Target, a DUF1844 domain-containing protein from an unclassified Candidatus Omnitrophota bacterium: MEASFSLFITGLMMEALLSLGELEHPVTHKKESNFQHAKLLIDTLEMLHKKTRNNLSKDEEEALNSVLYDLRMRFVSKVSEGDNK
Starting binder, an antibody Fv with heavy chain (HC) and light chain (LC): VH: DVQLQESGPSLVKPSQTLSLTCSVTGDSRNLYLVSWIRKFPGNRLEYMGYVYYSGSAYYNPSLKSRISITRDTSKNQYYLDLNSVTTEDTATYYCANGLLEYWGQGTLVTVSA VL: DIVLTQSPATLSVTPGNSVSLSCRASQSVGKNLHWYQQKSHESPRLLIKAASKLESGIPSRFSGSGSGTDFTLSINSVETEDFGMYFCQQSGRPNQTFGGGTKLEIK

Look at the site first. It lies on helices of the target, and it is mixed. K39 and R72 carry positive charge, D43 and E46 negative. I42, F75, V76 and V79 offer greasy surface, M73 and Y69 sit among them, and S77 and S80 complete the patch. Residues are numbered sequentially along each chain, not by an antibody scheme.

In the starting model, the first two HC loops cover K39, D43, E46 and the greasy residues, HC L99 in the third loop rests on V76 and S77, and the third LC loop gathers around Y69. Structures and outcomes alike are computed, not measured: each verdict reflects how a structure prediction model rates that mutant's interface. Every mutant is built on the incumbent, the best design so far.

Is LC S91->P + LC P94->V expected to be affinity-enhancing or affinity-reducing? Both positions are in the third LC loop. S91 makes a backbone hydrogen bond to target Y69, and P94 packs against the same tyrosine.

Prediction: expected to be reducing, by a large margin; the incumbent stays. P91 and V94 now only graze Y69, and the backbone bond from neighboring R93 goes too. Proline has no backbone N–H to offer, which may contribute, but the two edits aren't separated.

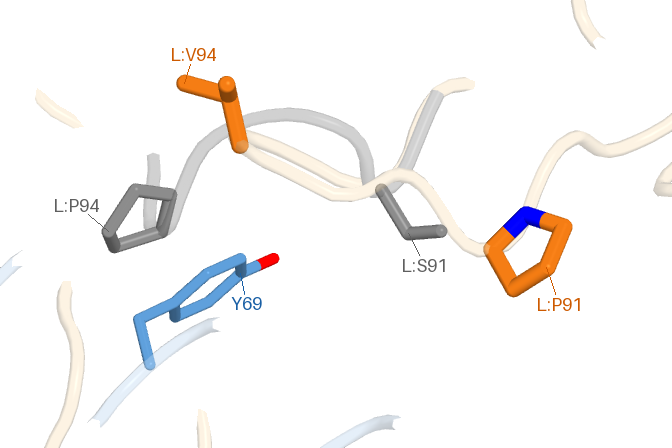
LC S91->P + LC P94->V beside target Y69, with the old side chains gray, the new ones orange and the target blue. Only one of the repeated predictions is pictured each time, with dashes for its possible hydrogen bonds; the discussion ignores those that don't recur across predictions.

Say what HC Y53->D + HC E101->S does to the interaction with the target. Y53, in the second HC loop, hydrogen-bonds to K39 and D43 and packs on K39. E101, in the third, makes only slight contact with S80.

Prediction: nothing notable; the interaction holds, and the incumbent stays. D53 forms a salt bridge with K39 but sits near D43, which is also negative. That gain and that cost may roughly cancel. S101 has no steady contact.

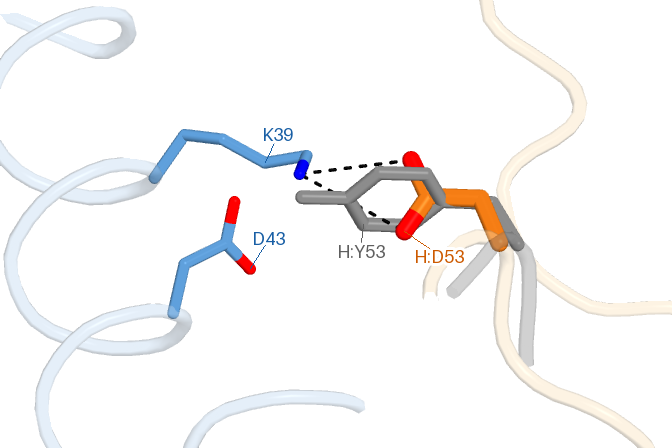
HC Y53->D beside target K39 and D43.

Is the LC G92->E mutant a stronger binder? G92 sits in the third LC loop, just brushing Y69.

Prediction: no, a much weaker one; the incumbent stays. The model can't place E92 with confidence, so there are no new contacts to read. Perhaps a charged side chain with no clear partner beside Y69 is poorly accommodated, though that is only an inference.

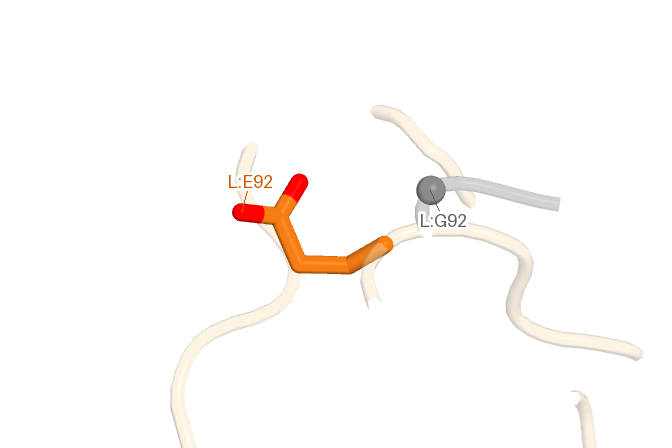
LC G92->E laid onto the earlier design's pose, with no target residue close enough to be drawn.

Would HC Y32->F + HC S54->A likely compromise the hold of the binder on the target? Y32, in the first HC loop, packs on K39, F75 and V79. S54, in the second, hydrogen-bonds to E46.

Prediction: yes, likely compromising it; the incumbent stays. F32 keeps all three packing contacts, while A54 loses the bond and lies only loosely near E46 and K50. Each edit removes a hydroxyl, so lost polarity may matter, but the pair doesn't show whose.

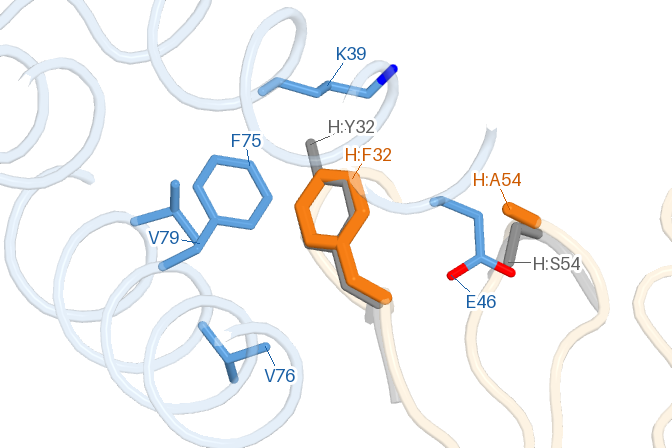
HC Y32->F + HC S54->A beside target K39, E46, F75, V76 and V79.

Does HC N30->L + HC S54->D help or hurt? N30, in the first HC loop, packs on V79; S54 hydrogen-bonds to E46.

Prediction: neither; the incumbent stays. L30 shifts its packing to S80. D54 brings negative charge close to D43 and E46, which should be unfavorable, yet HC S56 trades its bond with E46 for one with R72. That exchange may offset some of the cost.

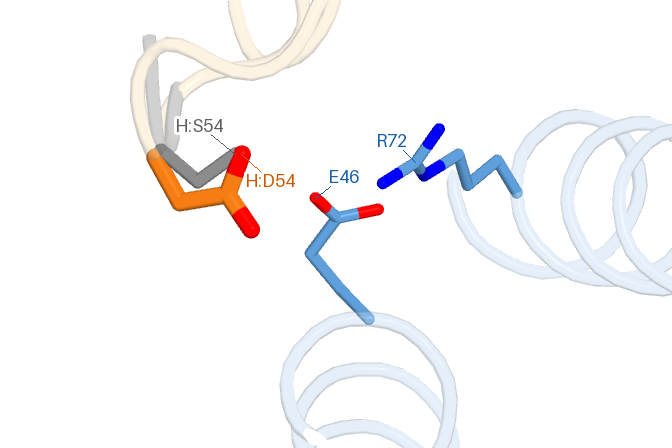
HC S54->D beside target E46 and R72.

I'd welcome your opinion on whether LC P94->I pushes the affinity of the binder up or down. P94 packs on Y69 from the third LC loop.

Prediction: down; the incumbent stays. This edit is alone, so the loss belongs to it. But I94 still packs on Y69, and while HC Y32 loses its packing on K39, HC L33 gains contact with M73. The contacts don't settle the matter; isoleucine's extra bulk may fit less well.

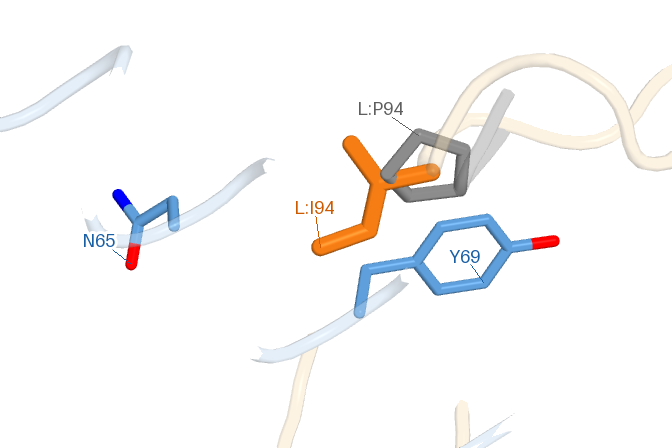
LC P94->I beside target N65 and Y69.

Is LC K31->S expected to be affinity-enhancing or affinity-reducing? K31 is in the first LC loop and has no steady contact with the target.

Prediction: expected to be neither; the incumbent stays. S31 has no steady contact either. HC Y32 no longer packs on K39 in this model, but the predicted affinity hardly moves. An edit away from the interface would be expected to have little direct effect.

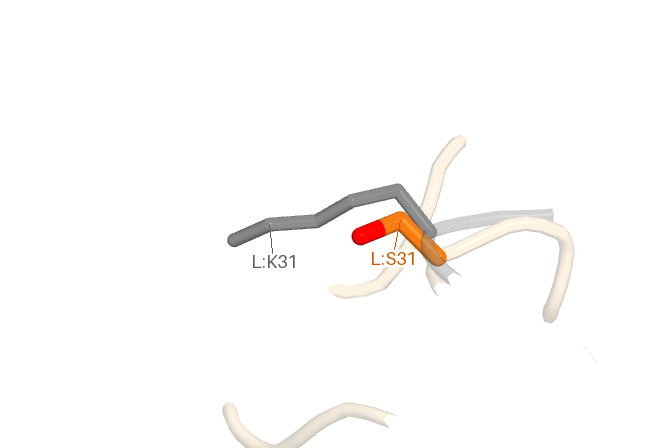
LC K31->S, with no target residue close enough to be drawn.

Say what HC N30->S does to the interaction with the target. N30 packs on V79 from the first HC loop.

Prediction: it loosens the interaction, and the incumbent stays. S30 finds no steady contact. Serine is shorter than asparagine, so it probably fails to reach the surface around V79. Here the edit stands alone, and the loss can be assigned to it.

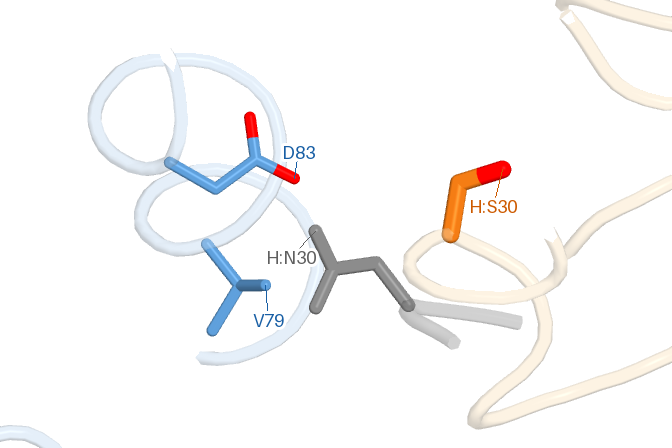
HC N30->S beside target V79 and D83.

Is the HC Y53->D + LC Q96->Y mutant a stronger binder? Y53 hydrogen-bonds to K39 and D43 and packs on K39. Q96, in the third LC loop, hydrogen-bonds to Y69.

Prediction: no, it's a far weaker binder; the incumbent stays. D53 makes its salt bridge with K39, and Y96 packs on Y69, but the backbone bonds from LC S91 and R93 to Y69 both vanish. The larger tyrosine may disturb that loop. Y53->D held level in its earlier pairing, so suspicion falls on Q96->Y, without proof.

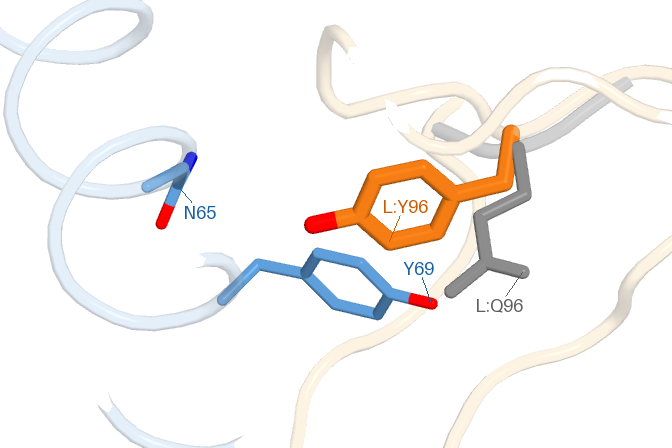
LC Q96->Y beside target N65 and Y69, with the old binder laid onto the new pose.

Would HC Y50->P + HC Y52->W + LC G92->Y likely compromise the hold of the binder on the target? Y50 and Y52 belong to the second HC loop: Y50 packs on Y69, Y52 on I42 and R72. G92 makes only slight contact with Y69.

Prediction: unlikely; the hold probably stays the same, and so does the incumbent. P50 loses steady contact, W52 packs on R72 and V76, and Y92 still only brushes Y69. Tryptophan's broad aromatic surface may make up for some of what is lost at position 50.

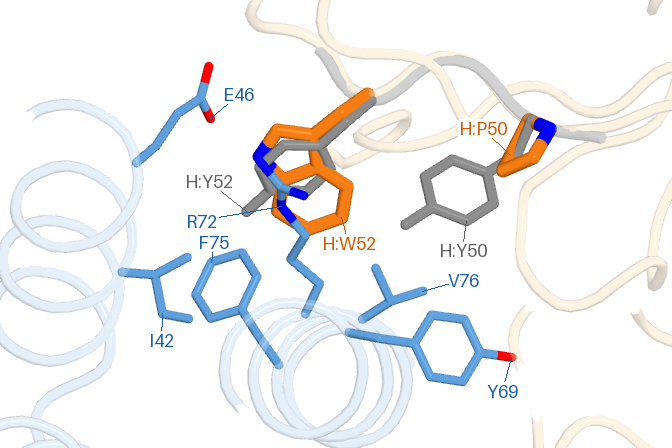
HC Y52->W + HC Y50->P beside target I42, E46, Y69, R72, F75 and V76.

Does HC Y32->D + HC L99->I + LC R93->Y help or hurt? Y32 packs on K39, F75 and V79; L99 packs on V76 and S77; R93 makes a backbone hydrogen bond to Y69.

Prediction: neither; the incumbent stays. D32 exchanges some packing for a salt bridge with K39, though HC Y53 loses its own bond to that lysine. I99 keeps L99's contacts, as expected of a greasy residue of similar size. Y93 keeps the backbone bond.

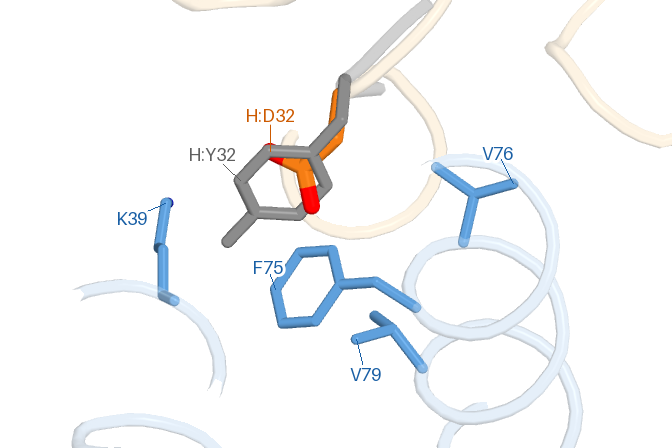
HC Y32->D beside target K39, F75, V76 and V79.

Does LC R93->G push the affinity of the binder up or down? What R93 gives the interface is a backbone hydrogen bond to Y69, not a contact from its long side chain.

Prediction: down, and far down; the incumbent stays. G93 has no confidently modelled position. Glycine, lacking a side chain, is unusually flexible, so the loop may no longer hold its backbone in place.

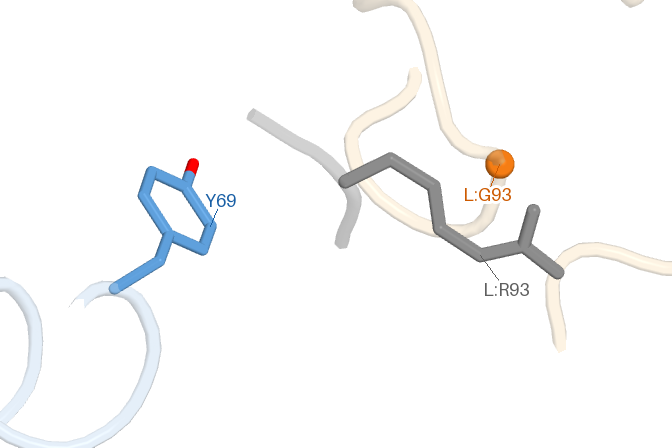
LC R93->G laid onto the earlier design's pose, beside target Y69.

Is HC Y52->W + LC S91->D + LC P94->A expected to be affinity-enhancing or affinity-reducing? Y52 packs on I42 and R72, S91 makes its backbone bond to Y69, and P94 packs on that tyrosine.

Prediction: expected to be enhancing. All three edits are carried forward in a new incumbent. W52 keeps both old contacts and adds F75, as a larger aromatic side chain might. D91 keeps the backbone bond and also packs on M73; A94 still packs on Y69. The credit is shared, since no mutant isolates any of the three.

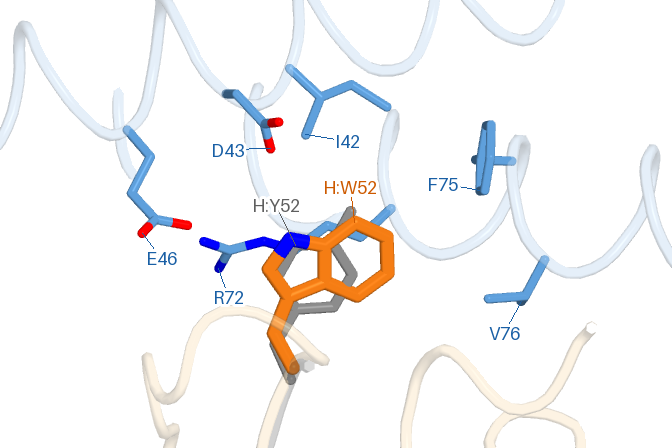
HC Y52->W beside target I42, D43, E46, R72, F75 and V76.

Say what HC S56->L + LC G92->E does to the interaction with the target. In this incumbent S56, in the second HC loop, has only light contact with E46 and R72, and G92 has the same with Y69.

Prediction: it loosens the interaction, and the incumbent stays. L56 packs on E46, a greasy side chain against a charged one, which is a poor match. E92 merely brushes Y69. Either edit could be responsible, although E92 also did badly alone in the earlier background.

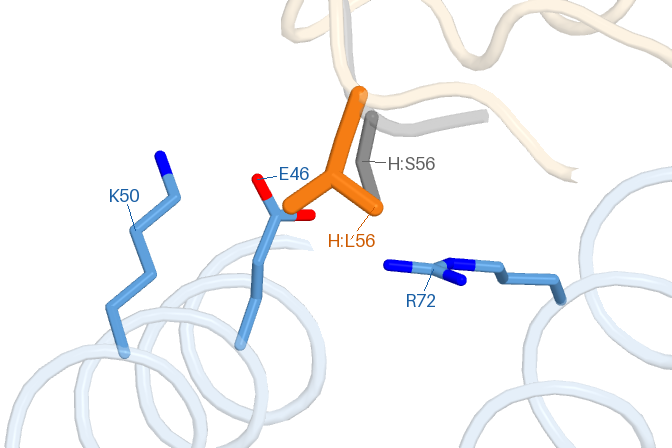
HC S56->L beside target E46, K50 and R72.

Is the HC L33->M mutant a stronger binder? L33, in the first HC loop, just grazes M73 and V76.

Prediction: yes, stronger, and M33 is carried forward in the new incumbent. M33 packs on R72 and M73, and HC W52 adds packing on V76. Methionine is longer and more flexible than leucine, which may let it reach further. This edit is alone, so the predicted gain is its own.

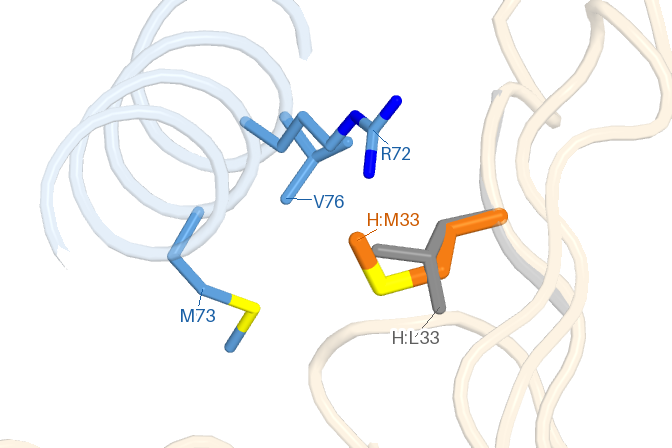
HC L33->M beside target R72, M73 and V76.

Would HC L99->Y likely compromise the hold of the binder on the target? L99 packs on V76 and S77 from the third HC loop.

Prediction: yes, likely compromising it badly; the incumbent stays. Yet on paper Y99 gains: it packs on M73, V76 and S77, and hydrogen-bonds to the backbone of M73. HC N30 also picks up a bond to D83. Against that, LC D91 loses its packing on M73. The contact list doesn't explain so large a drop; tyrosine's size may strain the fit.

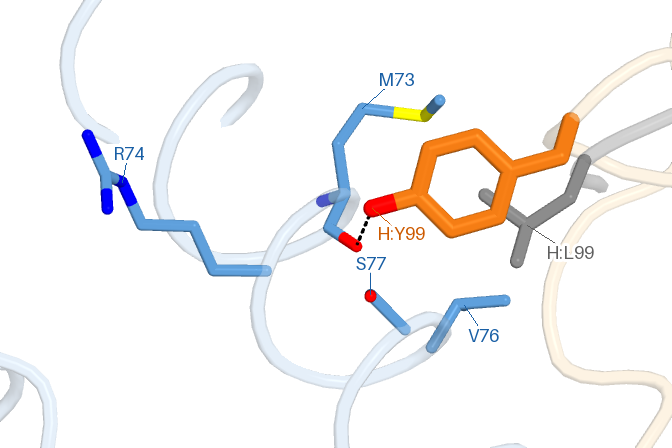
HC L99->Y beside target M73, R74, V76 and S77.

Does HC Y53->D + LC N32->S help or hurt? Y53 now packs on K39 and hydrogen-bonds to D43. N32, in the first LC loop, has no steady contact with the target.

Prediction: helps. Both edits are carried forward in the new incumbent. D53 packs on K39 and forms a salt bridge with it, opposite charges meeting. HC W52 takes up the hydrogen bond to D43 and packs on K39, giving up V76. S32 still touches nothing steadily, but the edits came together, so its share remains unknown.

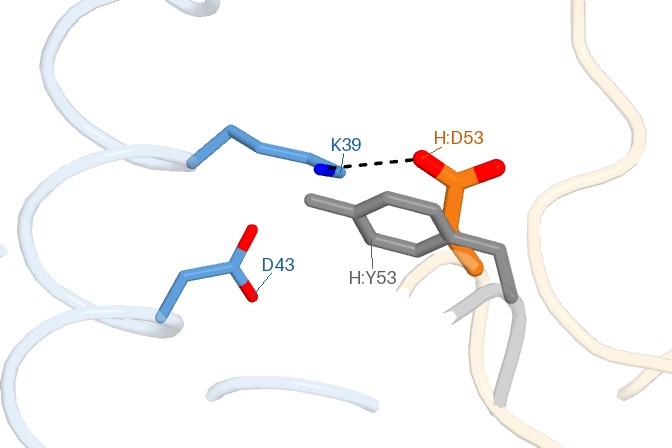
HC Y53->D beside target K39 and D43.

Does HC N30->D + HC S54->G + HC S56->A push the affinity of the binder up or down? N30 packs on V79 and hydrogen-bonds to its backbone, S54 hydrogen-bonds to E46, and S56 packs on E46.

Prediction: neither direction, it seems; the incumbent stays. D30 still packs on V79 but loses the bond, G54 has no steady contact, and A56 keeps its packing on E46. Retained packing at positions 30 and 56 may cushion the lost polar contacts, though the trio can't show how each edit fares alone.

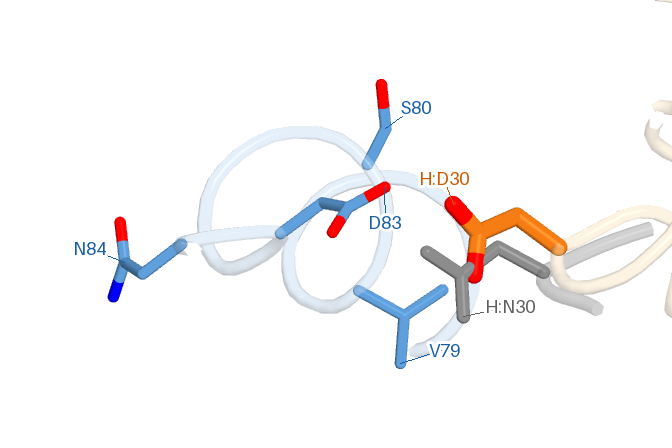
HC N30->D beside target V79, S80, D83 and N84.

The best design overall therefore carries HC L33->M, Y52->W and Y53->D, with LC N32->S, S91->D and P94->A. It is predicted to bind far better than the start, and its interface is modelled with confidence. Whether it really binds is unknown.

Final binder, HC and LC: VH: DVQLQESGPSLVKPSQTLSLTCSVTGDSRNLYMVSWIRKFPGNRLEYMGYVWDSGSAYYNPSLKSRISITRDTSKNQYYLDLNSVTTEDTATYYCANGLLEYWGQGTLVTVSA VL: DIVLTQSPATLSVTPGNSVSLSCRASQSVGKSLHWYQQKSHESPRLLIKAASKLESGIPSRFSGSGSGTDFTLSINSVETEDFGMYFCQQDGRANQTFGGGTKLEIK

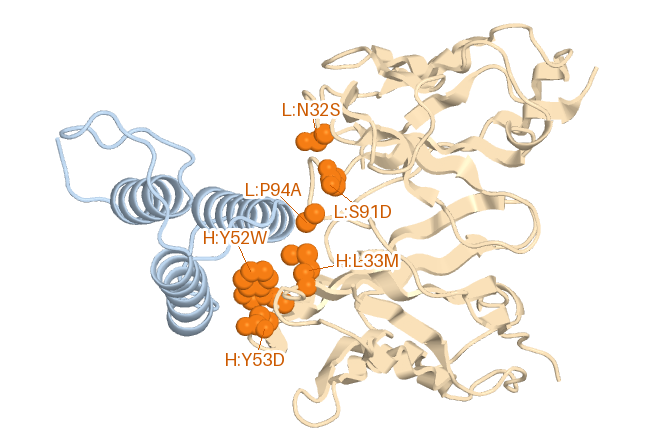
The whole final complex, target pale blue and binder pale orange, with the side chains that differ from the start as orange spheres.

So what does this target want from a binder? The predictions favor the following.

Around K39 and D43, they favor an acid at HC 53 to pair with the lysine, with a tryptophan at HC 52 covering the neighboring surface. Context matters: D53 is level in one pairing, poor in another and good beside W52, while W52 itself is never tested alone.

Over R72 and M73, a long, flexible, greasy side chain at HC 33 is the clearest gain. Over V76 and S77, HC 99 favors a medium-sized greasy residue; avoid tyrosine there.

At HC 30, keep a side chain able to reach V79 or S80; serine alone falls short. Near E46, small residues at HC 54 and 56 are tolerated in some combinations, and the value of the HC 54 hydrogen bond remains uncertain. Leucine at HC 56 is a doubtful choice.

Around Y69, protect the third LC loop. Positions 91 and 93 hold it through their backbones, so avoid glycine at 93 and be wary of proline at 91. Aspartate at 91 and alanine at 94 belong to a favorable combination; isoleucine at 94 does not suit. Keep glutamate away from 92, and prefer glutamine to tyrosine at 96, where the evidence is strong but not isolated.